The nanobody covered a patch of the Rhodospirillales chromate resistance protein where β-strand residues, several of them hydrophobic, met helices carrying charged and polar side chains.

Target sequence: MDASPISPESLFAATLGFPGPQILDVRPDAAFATAEHALPHALRRDPESVAAWAGKLELHRPVVACCLHGHAASQEVSAALARRGLTAHYLEGGIEGWAALGLPLAPKPGRPSVWVTRARPKVDRVACPWLLRRFVDPDARILFIAPAEVTRVAETTGGTAFDIPGAPYTHEGEGCSFDAFLTRHRPDDPALALLARIIRGADTERPGLHPAAGGLFAAALGFSALIPDDHALLRHAFPLYDALYLWCRDLQQEVHRWSPAAPG

Starting nanobody: QVKLEESGGGLVQAGGSLRLSCAASGSTDDILIEGWFRQAPGKEREFVADINVGNDGTYYADSVKGRFTIYRDNYKNTVYLQMNSLKPEDTAVYYCNAIAAYEGELYWGQGTQVTVSS

Nothing here was measured; both structures and binding effects were computational predictions. Numbering ran sequentially along each chain, not by an antibody scheme. Each candidate was made by mutating the best binder so far, the reference, and was compared with it.

## Candidate 1: G54D/A100G/Y102L

G54 in CDR2 had no stable contact. In CDR3, A100 grazed target L143, and Y102 lay against target R45, K56 and R141. With these mutations, the predicted interaction was stronger than at the start.

D54 formed a salt bridge with target R111, G100 still grazed target L143, and L102 kept only target K56. The new charge pair plausibly outweighed the lost packing, though no mutation was tested alone. This became the reference.

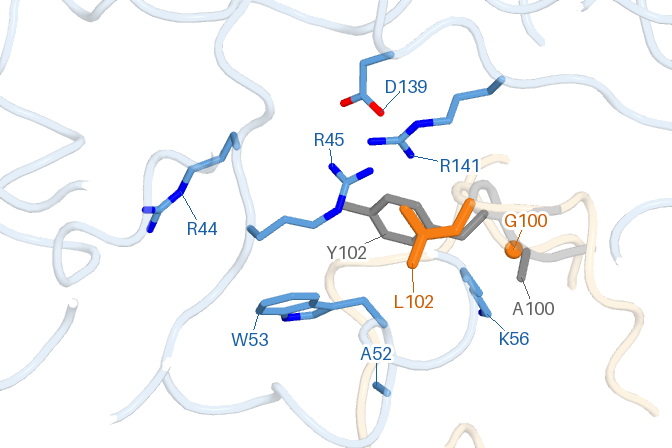
Y102L and A100G near target R45, K56 and R141, with old side chains gray, new ones orange and target residues blue. Here and below, any dashes link polar atoms that lie close in one sampled model; the text goes by what most predictions agree on, which may be fewer bonds.

## Candidate 2: D50R/I99P

D50 in CDR2 made a salt bridge to target R152 and a hydrogen bond to target T156, while I99 in CDR3 rested on target L143 and V153. The pair made the modelled binder far less sticky and was dropped.

No reliable pose emerged. Arginine would likely repel target R152, and proline could distort the base of CDR3.

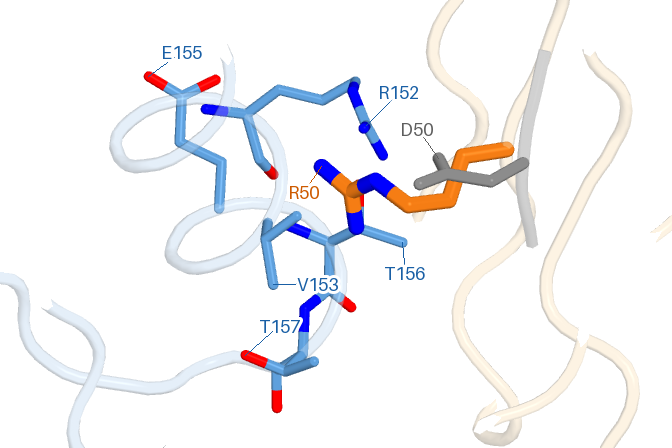
D50R overlaid on the reference pose, beside target R152 and T156.

## Candidate 3: D50E/I99T

These mutations again replaced D50, the partner of target R152 and T156, and I99, which covered target L143 and V153. They weakened predicted binding and were not kept.

The pose was uncertain. Glutamate preserved the charge but may have been too long, or threonine too small and polar for the hydrophobic patch.

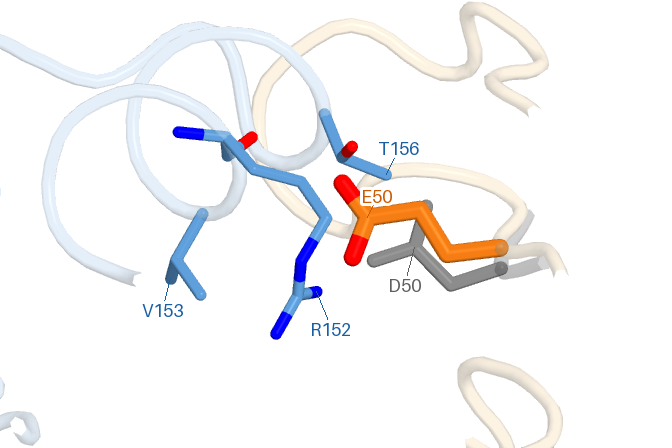
D50E overlaid on the reference pose, beside target R152, V153 and T156.

## Candidate 4: A101V

A101 in CDR3 made a backbone hydrogen bond to target R141. The variant behaved as a poorer binder in the prediction, so the reference stood.

It could not be placed with confidence, leaving no contacts to explain the loss. Branched valine may have fitted this version of the loop badly.

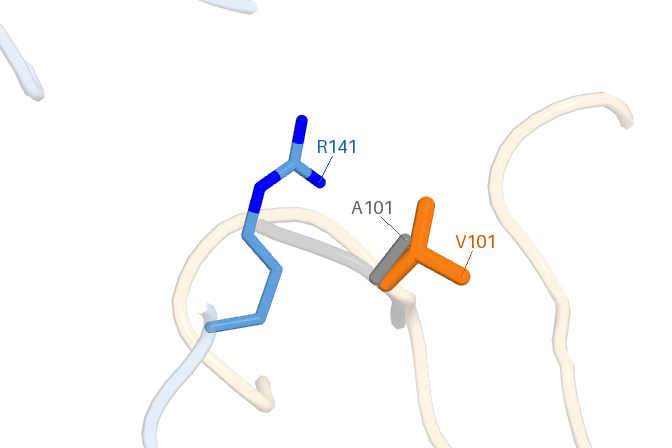
A101V next to target R141.

## Candidate 5: A101V/L102Y/G104T

A101 bonded through its backbone to target R141, L102 leaned on target K56, and G104 brushed target I142, L143 and H231. Carrying all three mutations, the nanobody was expected to bind far more weakly and was discarded.

Again there was no dependable pose. Enlarging three nearby residues may have crowded CDR3.

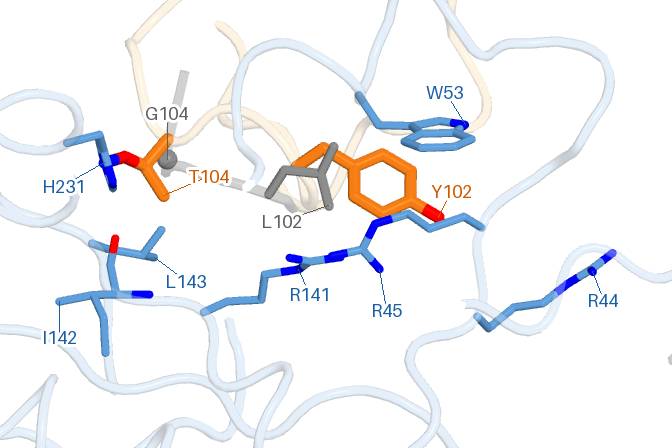
L102Y and G104T with target R45, W53, R141, L143 and H231.

## Candidate 6: I99L/L102Y/L106H

I99 sat on target L143 and V153, and L102 on target K56, while L106, also in CDR3, had no lasting contact. The computed effect was favorable, and all three were carried forward.

Y102 spread across target W53, K56 and R141. L99 only skimmed its predecessor's partners, H106 just reached target E149, and binder N52 gained a hydrogen bond to the target T157 backbone. The aromatic ring's wider reach probably helped, but its share was not isolated.

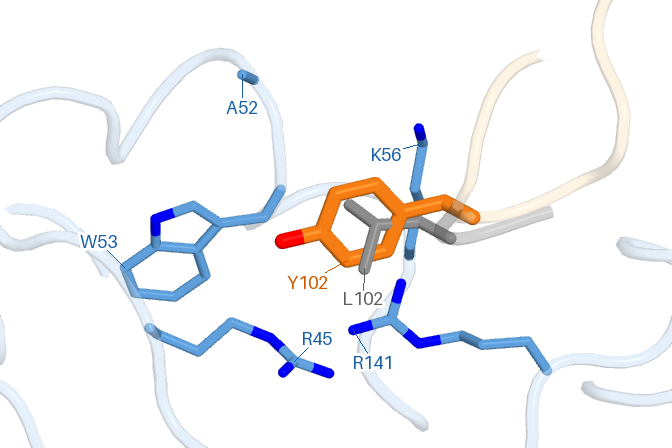
L102Y among target R45, W53, K56 and R141.

## Candidate 7: A101V/G104T

A101 now lightly touched target R141, and G104 target L143. With both mutated, the predicted interaction was far weaker than that of the reference, which stayed.

The binder shifted. V101 met target R141 and L143 and bonded through its backbone to target H231, while T104 met target F144 and D230. Despite further gains, binder L32 lost target V114, Y102 lost target R141, and N52 lost its new bond. The repositioning apparently cost more than it brought.

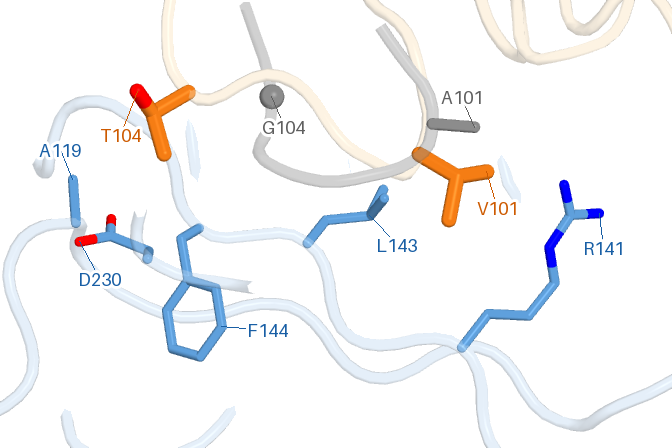
A101V and G104T near target R141, L143, F144 and D230, with the reference overlaid on the new pose.

## Candidate 8: G104T/E105R

G104 grazed target L143, and its neighbor E105 formed a salt bridge with target K56. The mutations made the modelled binder stickier, giving a new reference.

T104 nestled against target L143, F144 and I145, hydrogen bonding to the target's F144 backbone and H231. Threonine's methyl and hydroxyl seemed well suited to a hydrophobic strand with accessible backbone. Binder H106 also bonded to target E149. R105 had no stable partner, and binder E103 lost its salt bridge to target R235, so the gain came despite broken charge pairs.

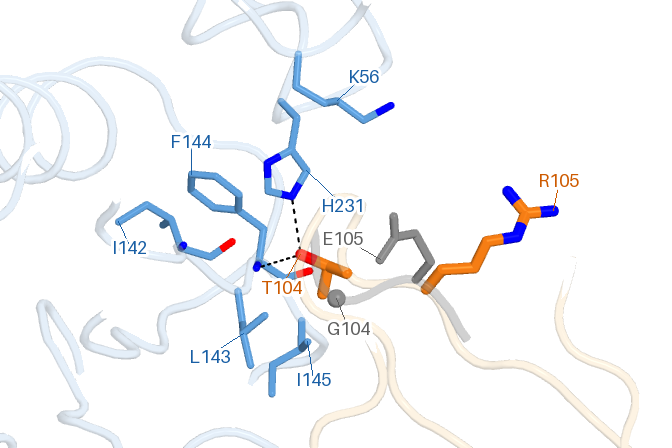
G104T and E105R with target K56, L143, F144, I145 and H231.

## Candidate 9: L32T/E103D

L32 in CDR1 covered target V114, L143 and T157, and E103 in CDR3 paired with target K56. The mutations sharply weakened predicted binding and were dropped.

With no trustworthy pose, the cause stayed open. Threonine offered less hydrophobic surface, and aspartate may have been too short for the salt bridge.

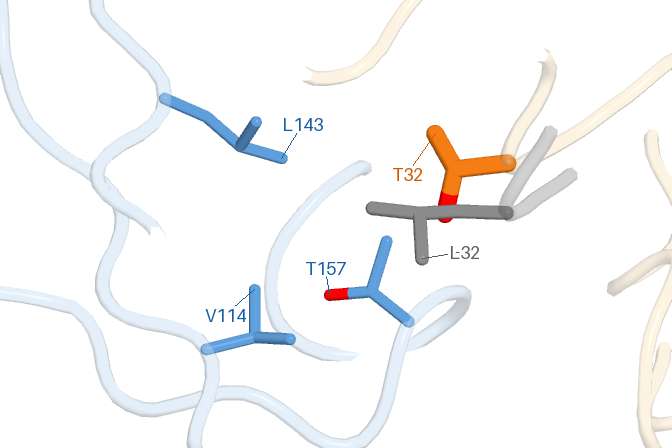
L32T beside target V114, L143 and T157.

## Candidate 10: A101V

In this reference, A101 rested against target R141. The variant behaved as an improved binder in the prediction and was kept.

V101 settled on target L143. Binder Y102 gained a hydrogen bond to target R45, and E103 recovered target H231 and R235, although L32, L99 and T104 each lost some packing.

The same mutation had hurt in candidate 4, so its value evidently depended on the surrounding loop. This design also differed from candidate 7 only by E105R. Position 105 therefore mattered greatly alongside V101 and T104, perhaps because releasing target K56 let the loop accommodate both.

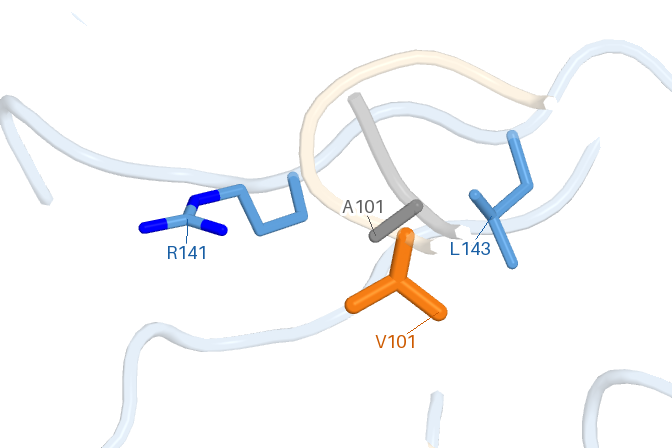
A101V with target R141 and L143.

## Candidate 11: L32I/G100N

L32 lay on target T157, and G100 brushed target L143. Carrying these mutations, the nanobody was expected to bind far more weakly, so neither was kept.

I32 still met target T157 and N100 found no steady partner, but the pose moved and binder Y102 lost its hydrogen bond to target R45 and its contact with target W53. CDR3 may have needed a very small residue at 100, though isoleucine's branching could also have contributed.

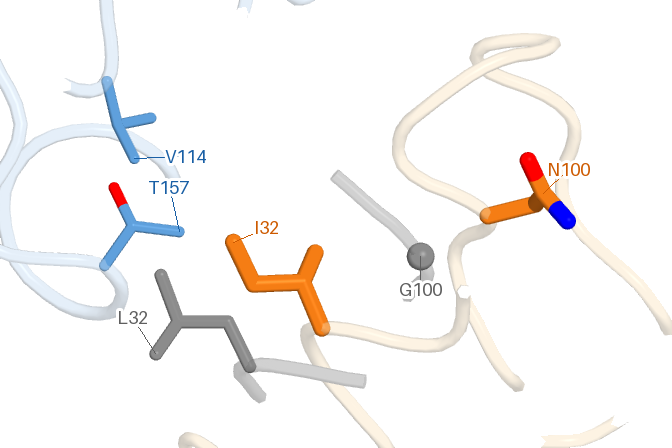
L32I and G100N, with target V114 and T157.

## Candidate 12: Y102Q/E103N

Y102 bonded to target R45 and also lay against target W53, K56 and R141. E103 touched target K56 and H231 and formed a salt bridge with target R235. The computed effect was strongly unfavorable, and the reference stood.

Q102 retained only target K56, adding a backbone bond to target H231, while N103 made merely glancing contacts. Losing both the ring and the charge likely left this largely basic patch poorly engaged.

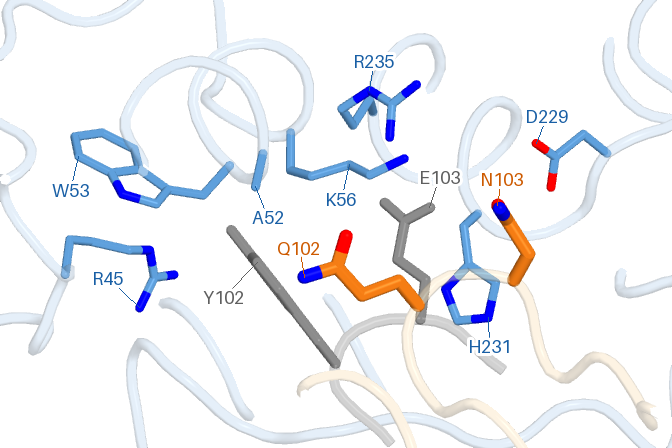
Y102Q and E103N among target R45, W53, K56, H231 and R235.

## Candidate 13: D56G/G57V

In CDR2, D56 had no persistent contact and G57 grazed target T156. With both mutations, the predicted interaction was stronger, and this became the reference.

G56 still had no stable partner, and V57 only skimmed target E155 and T156. These contacts did not explain the gain; altered loop shape was one possibility.

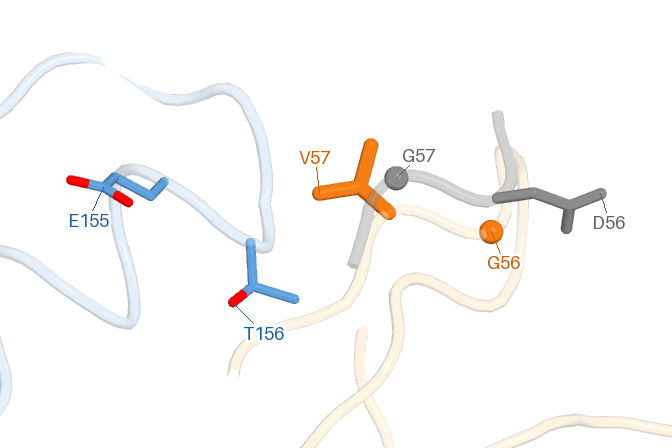
G57V and D56G near target E155 and T156.

## Candidate 14: I33F/D54N/L99V

I33 in CDR1 sat on target T156 and T157. D54 by now only brushed target R111, and L99 target L143, I145 and V153. The mutations greatly weakened predicted binding and were discarded.

No reliable pose was found. Phenylalanine may have been too bulky against the helix, but the lost charge at 54 or the shorter side chain at 99 could also have mattered.

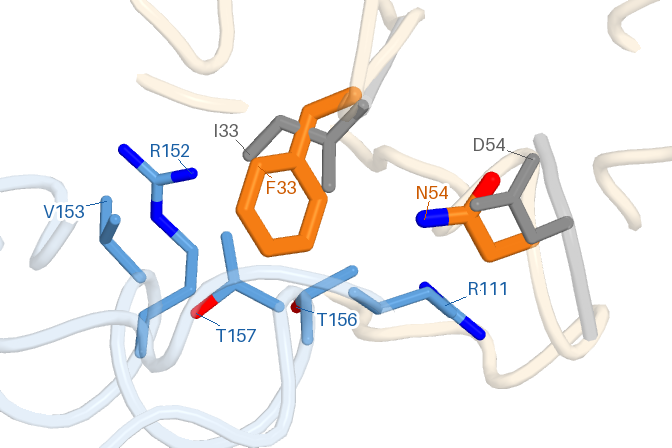
I33F and D54N overlaid on the reference pose, near target R111, T156 and T157.

## What the predictions favored

Candidate 13 was the best overall, with far better predicted binding than the start. It carried G54D/D56G/G57V/I99L/A100G/A101V/G104T/E105R/L106H.

Final sequence: QVKLEESGGGLVQAGGSLRLSCAASGSTDDILIEGWFRQAPGKEREFVADINVDNGVTYYADSVKGRFTIYRDNYKNTVYLQMNSLKPEDTAVYYCNALGVYETRHYWGQGTQVTVSS

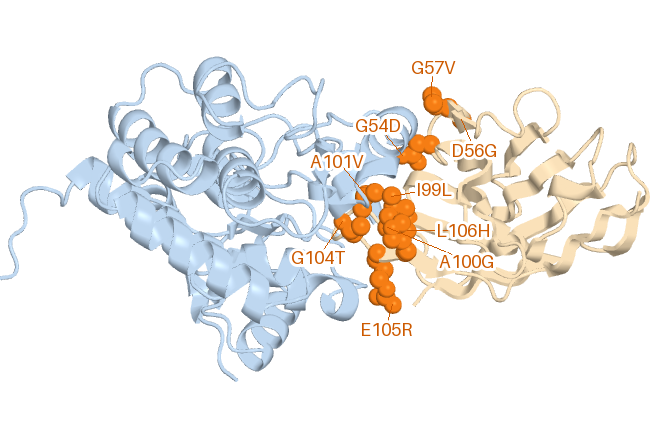
The final complex, with the target pale blue, the binder pale orange and side chains that differ from the start as orange spheres.

Against the target helix bearing R152, T156 and T157, the predictions favored a short acid at binder position 50 and aliphatic residues at 32 and 33, supported by the unmutated F47, N52 and Y59. Along the target strand around L143, they favored valine at 101 and a hydrogen-bonding threonine at 104, a pair that paid off with arginine rather than glutamate at 105. An aromatic tyrosine at 102 and glutamate at 103 suited the target's R45, W53, K56 and R235.

The changes to avoid, each seen only in combination, were reversing or lengthening the acid at 50, replacing L32, enlarging 33 or 100, putting proline or a smaller branched residue at 99, removing the ring at 102, and shortening or neutralizing 103.